Designing a minibinder against a GyrI-like protein from Marinilabiliales

A tyrosine on one of the target's helices stands out at this site, with the starting binder's helix, sheet and long loop all meeting around its ring. The target is a GyrI-like domain-containing protein from Marinilabiliales, and the binder has 81 residues. All structures and outcomes here come from predictions of the interface, not from measurements of binding.

Target sequence: METKKIEKTLVASHSLKTTLSKIYEAVGVIPNKVKEGIEKQNISPVAPQIWNYIDCNGSMDAEFTLEVCIPVDKKGTDTEFISYKELQDFSCEAHTHNGPWSDFVEVYPKLFGELEKQGKAYTGNVREVYHNCDFEDQNKCVTEIQIEVK

Starting binder: DYEIEKEAYNAAFKYLIDNPEEISEEGTEVDLPLSDGYYARITAKRYEDGVALQTIELYDADGNKQELPYAFSMMFFLDLN

Folding the sequences together gives this model.
């Protein structure tokens, strides 16, 4: 893993509370709706989409906050669905994964095991940065996992 | 090693890619055969512009539910446009 400090980032976001066991159902088409919402305001993405997991302890049934974020270079007008905000500074250990998203069932345990061995304390906050998404050929996927540490 | 868990997620995505027309707005449930008699039970829904995974569960050959870790990913939505 690589030590990183991520600077404040302006995003268009939608926030929801869910559990990991319900996350697919809860998210549905939210990423598309965020994208459509900024397009209606003539705002374009400037960087890869970010999923921000807030207070997520990894338990399948524990509730946490998920923010689906699209980085932008200017604030639009908030709606009932979209909030424009700055994601704060983020001190993390980062891992870039090349390959299918199904690999994450084994990647995350390895990363948390590495943090434990290094004596680094997970804060409960993770970001996934989707540098490349290819649903039909997931060997082309590139996802950066950013685990916040104290 | 997580082989059966990865197989379950991959089977779910392949089903969505190969069979989008079978997925309804009310929701579709299907059991997907995996190795060694395991199967994945999934539900999926159709939306205006695509289909999305809703739930996924893993079962062994005797029908006993197994632990299935979350894969932490965007792997839930197939855009048909």
């Amino acid at each position: 893993m690589e030590t990183k400090k991520i600077e404040k980032t302006l995003v268009a976001s939608h926030s929801l509370k869910t559990t990991l066991s319900k996350i697919y159902e809860a998210v549905g088409v939210i990423p598309n709706k965020v994208k459509e919402g900024i397009e209606k305001q003539n705002i374009s993405p400037v960087a890869p989409q970010i999923w921000n997991y807030i207070d997520c302890n990894g338990s399948m049934d524990a509730e946490f906050t998920l923010e689906v974020c699209i980085p932008v270079d200017k604030k639009g007008t908030d709606t009932e669905f979209i909030s424009y905000k700055e994601l704060q500074d983020f001190s993390c250990e980062a891992h870039t994964h090349n390959g299918p998203w199904s690999d994450f069932v084994e990647v995350y345990p390895k990363l948390f095991g590495e943090l434990e061995k290094q004596g680094k304390a997970y804060t409960g906050n993770v970001r996934e940065v989707y540098h490349n998404c290819d649903f039909e050929d997931q060997n082309k996927c590139v996802t950066e996992i950013q685990i916040e540490v104290k | 090693d997580y082989e059966i868990e990865k197989e379950a997620y991959n089977a779910a995505f392949k089903y969505l890619i190969d069979n989008p027309e079978e997925i309804s707005e009310e929701g579709t449930e299907v059991d997907l055969p995996l190795s060694d008699g395991y199967y994945a039970r999934i539900t999926a829904k159709r939306y205006e512009d695509g289909v999305a995974l809703q739930t996924i569960e893993l079962y062994d050959a005797d029908g006993n539910k197994q632990e299935l870790p979350y894969a932490f990913s965007m792997m839930f939505f197939l855009d048909l446009n």

Each variant is made from the best design so far, called the reference, and compared with it. Mutations are always in the binder.

The first variant changes L to V at position 53, on the third strand, where leucine rests against that tyrosine, target Y24. It scores below the reference. Valine only grazes the ring, probably because it is a carbon shorter.

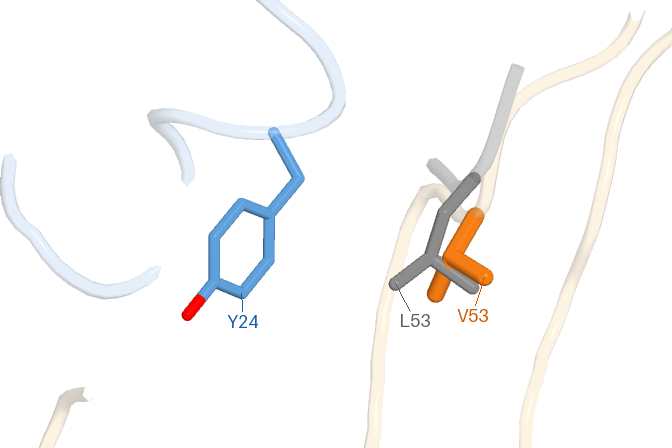
L to V at position 53 beside target Y24, with the old side chain gray, the new one orange and target residues blue. Each close-up shows one of several predicted models, with close polar atoms joined by dashes; a bond that most other predictions lack is treated as absent in the text.

F to L at position 76 replaces a loop residue with no consistent target contact. The score is essentially unchanged, so phenylalanine stays. Leucine brushes target F135, and around target Y24 a hydrogen bond from binder S73 appears while contact with binder I56 disappears. These shifts may cancel.

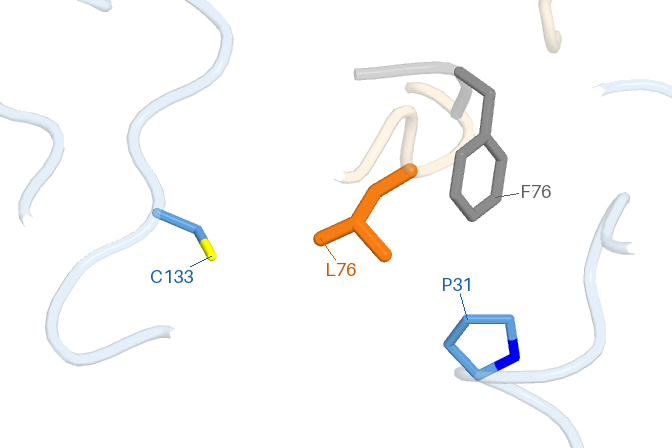
F to L at position 76 with target P31 and C133, the old binder superimposed on the new pose.

On the second strand, Y to N at position 47 removes a ring that lies against target V29. The mutation is computed to be unfavorable. Asparagine makes no lasting contact, and although binder D49 now meets V29, binder I56 and Y70 lose touch with target Y24 and Y53, respectively. A small polar side chain is probably a poor cover for the hydrophobic valine.

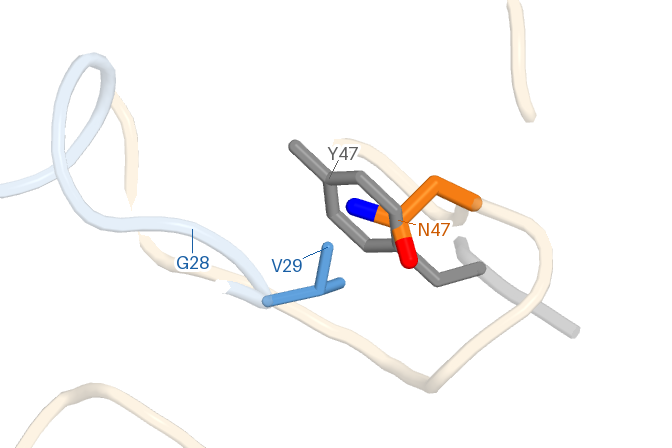
Y to N at position 47, with target G28 and V29.

Y to K at position 2 alters the start of the binder's helix, where tyrosine leans on target V105 and E106. The modelled interface deteriorates. Lysine still reaches both and hydrogen-bonds to the backbone of V105, but a flexible chain may cover this surface less well than a flat ring.

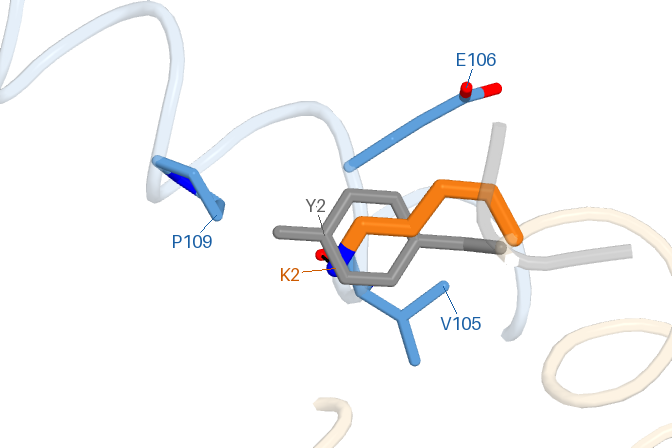
Y to K at position 2, with target V105, E106 and P109.

Q to V at position 54 affects a strand residue that lies against target E25 and shares a backbone-to-backbone hydrogen bond with it. This variant scores far below the reference. The complex can no longer be placed with confidence, so its contacts offer no explanation. Valine could in principle make the same backbone bond, which suggests that the side chain matters too.

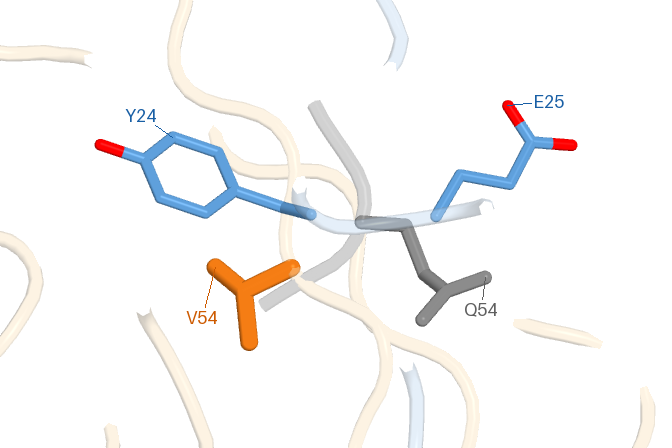
Q to V at position 54 with target Y24 and E25, the variant superimposed on the earlier design's pose.

In the helix, K to R at position 6 replaces a lysine that touches target S102, D103 and V105 and forms salt bridges with D103 and E106. The swap is expected to hurt. Arginine keeps the E106 bridge but loses the one to D103, and both it and binder P69 are out of contact with V105. The charge is the same, so the bulkier tip probably fits less well.

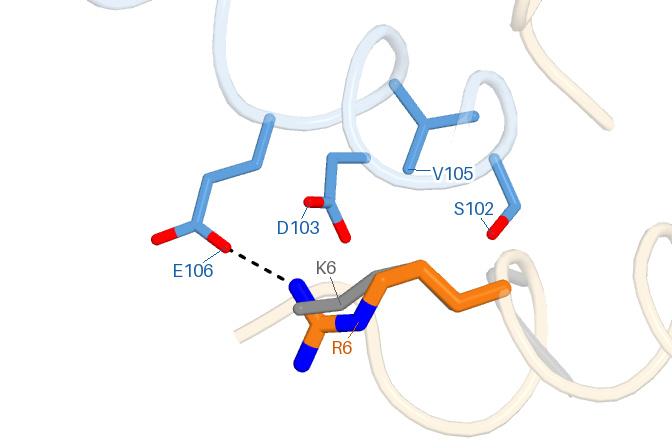
K to R at position 6, with target S102, D103, V105 and E106.

L to Y at position 78 changes a fourth-strand residue that has no regular partner on the target. The modelled interface improves, and this variant becomes the reference. Tyrosine lies against target F135 and E136 and hydrogen-bonds to E136, while binder L16 also reaches F135. A ring with a polar tip seems well suited to a loop that pairs an aromatic residue with an acidic one.

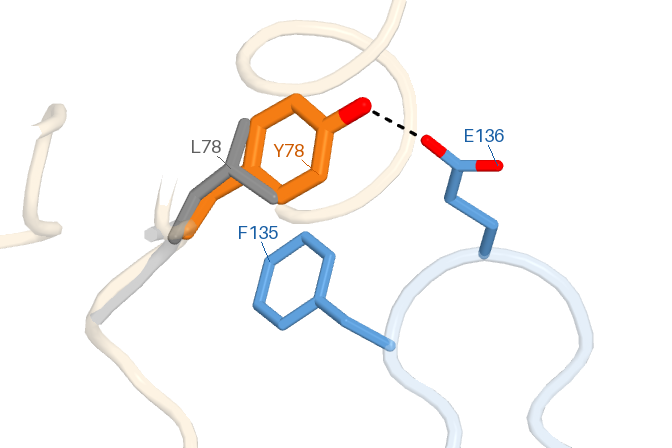
L to Y at position 78, with target F135 and E136.

The next variant combines two helix mutations, E to A at position 5 and I to L at position 17. Binder E5 only skims target V105, whereas I17 contacts target F135 and E136. Together they are computed to be unfavorable. Alanine skims V105 as before, but binder L17 and L16 both lose F135, and binder Y78 loses its contact and hydrogen bond with E136. These losses hint at position 17, though this variant cannot separate the mutations.

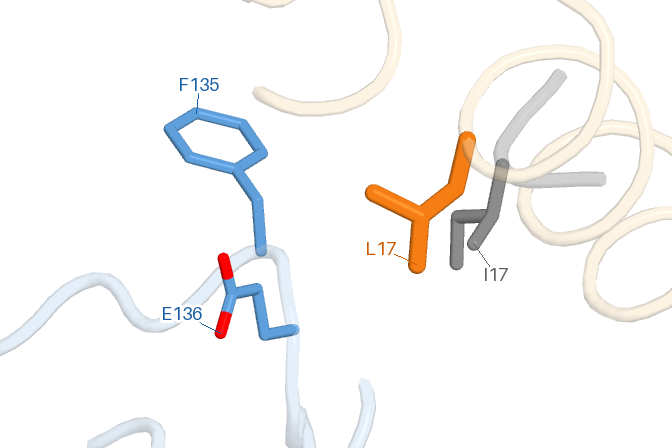
I to L at position 17, with target F135 and E136.

F to G at position 76 removes a loop side chain that, in the current reference, rests on target Y24. The variant scores above the reference and replaces it. Glycine makes only glancing contact with target Y24 and F135. Binder F72 gains target C56, while binder I56 leaves Y24 and binder Y70 loses its hydrogen bond to target Y53. The contacts do not clearly explain the gain, but glycine may free the loop to settle differently.

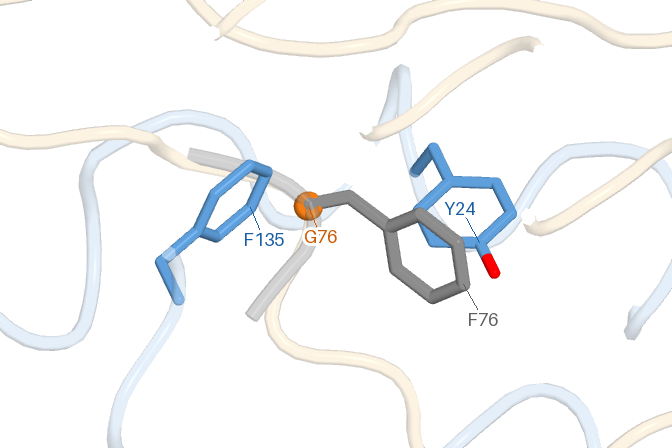
F to G at position 76, with target Y24 and F135.

In the same loop, M to G at position 74 takes away a methionine lying against target Y24 and W101. The modelled interface deteriorates sharply. Glycine just brushes target W51 and Y130, and binder I17 loses target E136. In this variant, the loop may fail to make up for the missing hydrophobic contact.

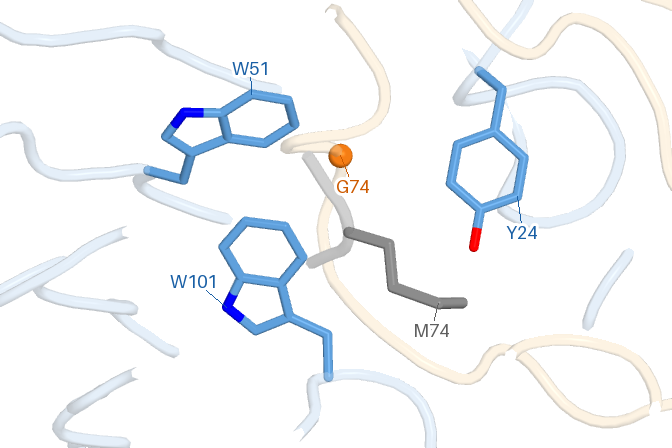
M to G at position 74, with target Y24, W51 and W101.

E to A at position 5 is now tried alone, again replacing a glutamate that skims target V105. The predicted effect is neutral, and the mutation is not kept. Alanine's contact is equally light, although in the loop binder A71 gains target F104 and binder F72 forms a backbone hydrogen bond to target Y53. This points toward position 17 as the problem in the earlier pair, albeit on a different reference.

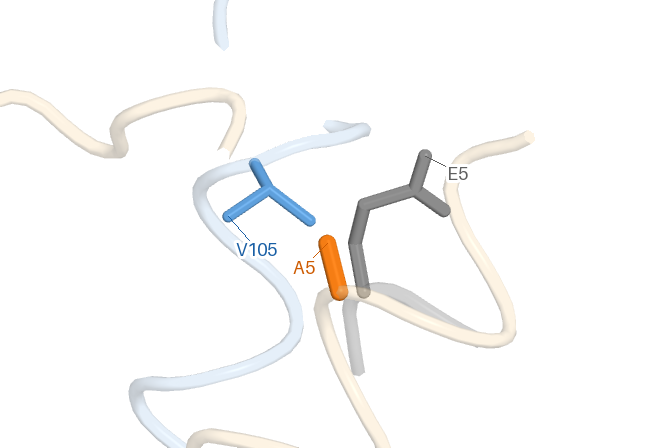
E to A at position 5, with target V105.

I to V at position 17 shortens the side chain facing target F135 and E136. It scores level with the reference, which stays in place. Valine keeps both contacts. Like isoleucine and unlike leucine, it branches next to the backbone, so shape may count for more than length here.

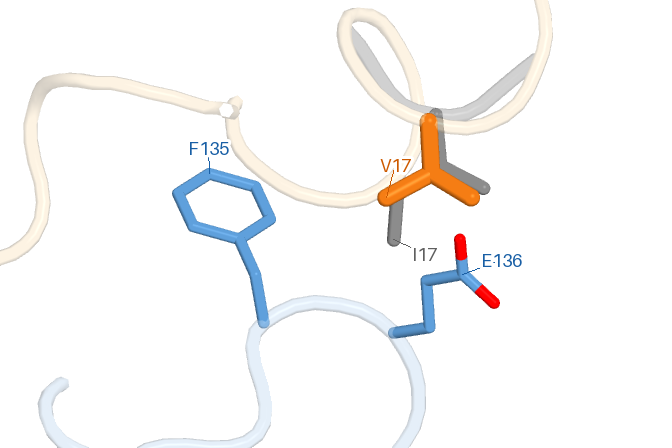
I to V at position 17, with target F135 and E136.

Y to L at position 70 replaces a loop ring that touches target L20 and M60. The computed outcome is about the same, and tyrosine is retained. Leucine keeps both partners and also reaches target I23 and Y24. This largely nonpolar patch seems to accept either an aromatic or an aliphatic side chain.

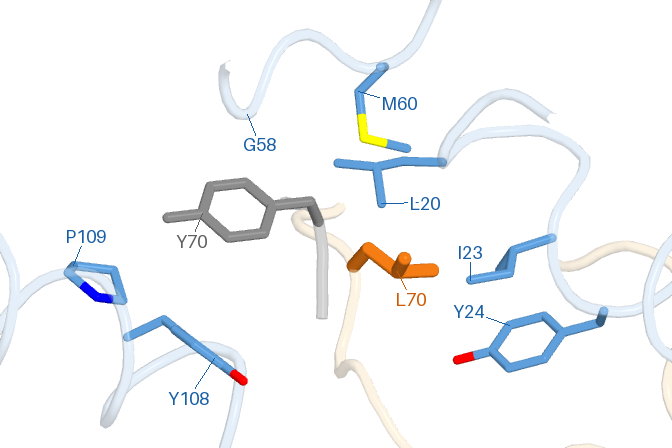
Y to L at position 70, with target L20, I23, Y24, G58, M60, Y108 and P109.

Another variant pairs Y to F at position 9 with I to L at position 17. Binder Y9 sits against target Y24, S102 and V105, and I17 against target F135 and E136. The combination is expected to hurt. Phenylalanine keeps the tyrosine's partners, but binder L17, F13 and L16 all lose F135, and binder Y78 loses its hydrogen bond to E136. Binder M75 picks up F135 instead. The repeated disruption casts suspicion on leucine at 17, though neither mutation is tested alone.

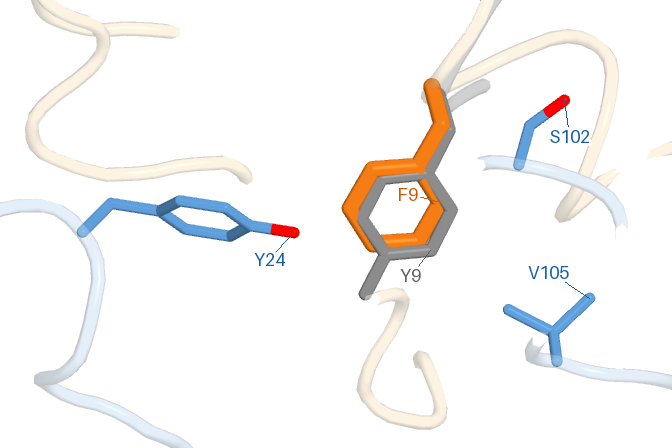
Y to F at position 9, with target Y24, S102 and V105.

L to V at position 68 trims a loop residue that only grazes target M60. The score hardly moves, and the reference stands. Valine grazes M60 too. Further along the loop, binder F72 trades target C56 for E128, while binder S73 and M74 gain target Y24 and C133, respectively. Position 68 is probably too peripheral to matter much.

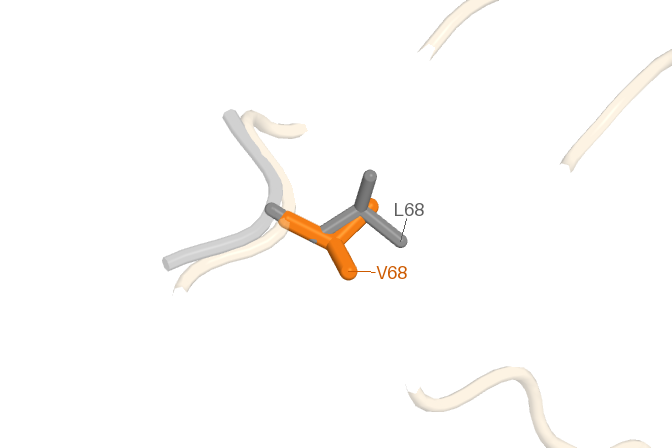
L to V at position 68, with no target residue near enough to be drawn.

E to A at position 5 is then combined with M to G at position 74, replacing the glutamate that skims target V105 and the methionine against target Y24 and W101. The pair is computed to be favorable and becomes the reference. Alanine still skims V105, glycine lightly touches target I23, Y24, V27, W51 and Y53, and binder Y70 gains target S21. Separately, on the same reference, the alanine was neutral and the glycine strongly unfavorable, so the gain belongs to the combination. The loop may adopt a different fit, but the contacts do not explain how position 5 contributes.

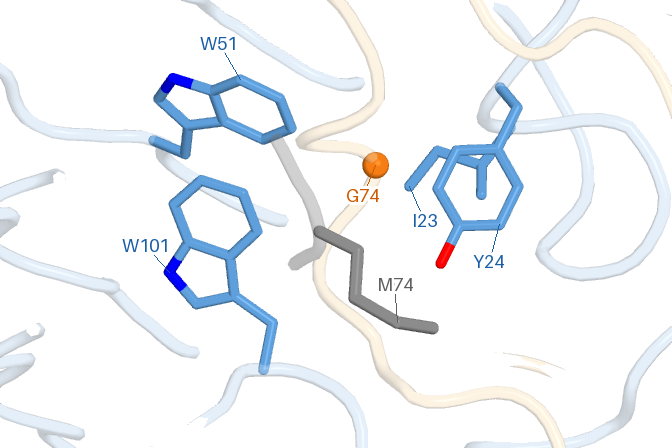
M to G at position 74, with target I23, Y24, W51 and W101.

This variant is the best overall and scores far above the starting binder, with a confidently predicted interface. It carries A at position 5, G at 74 and 76, and Y at 78.

Final binder: DYEIAKEAYNAAFKYLIDNPEEISEEGTEVDLPLSDGYYARITAKRYEDGVALQTIELYDADGNKQELPYAFSGMGFYDLN

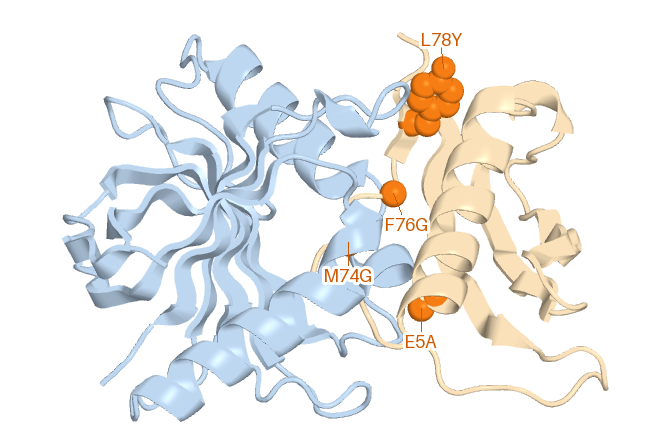
The whole final complex, with the target pale blue, the binder pale orange and side chains that differ from the start as orange spheres.

Against this target, the predictions favor hydrophobic cover supported by well-placed polar contacts. On the binder's helix, that means tyrosine at 2 against target V105 and E106, lysine at 6 for a salt bridge to E106, and isoleucine or valine at 17 against target F135 and E136. On the sheet, they favor tyrosine at 47 over target V29, leucine at 53 against target Y24, glutamine at 54 beside target E25, and tyrosine at 78, which both covers F135 and hydrogen-bonds to E136.

In the binder's loop, the predictions favor glycine at 76 and accept tyrosine or leucine at 70. With the final loop, binder F72 sits among target L20, Y53, C56, Y108, F112 and V126, and binder M75 meets target W51, W101 and Y130, though neither position is mutated here. The changes expected to hurt are valine at 54 and glycine at 74 without alanine at 5, both severely, along with lysine at 2, arginine at 6, asparagine at 47, valine at 53 and probably leucine at 17.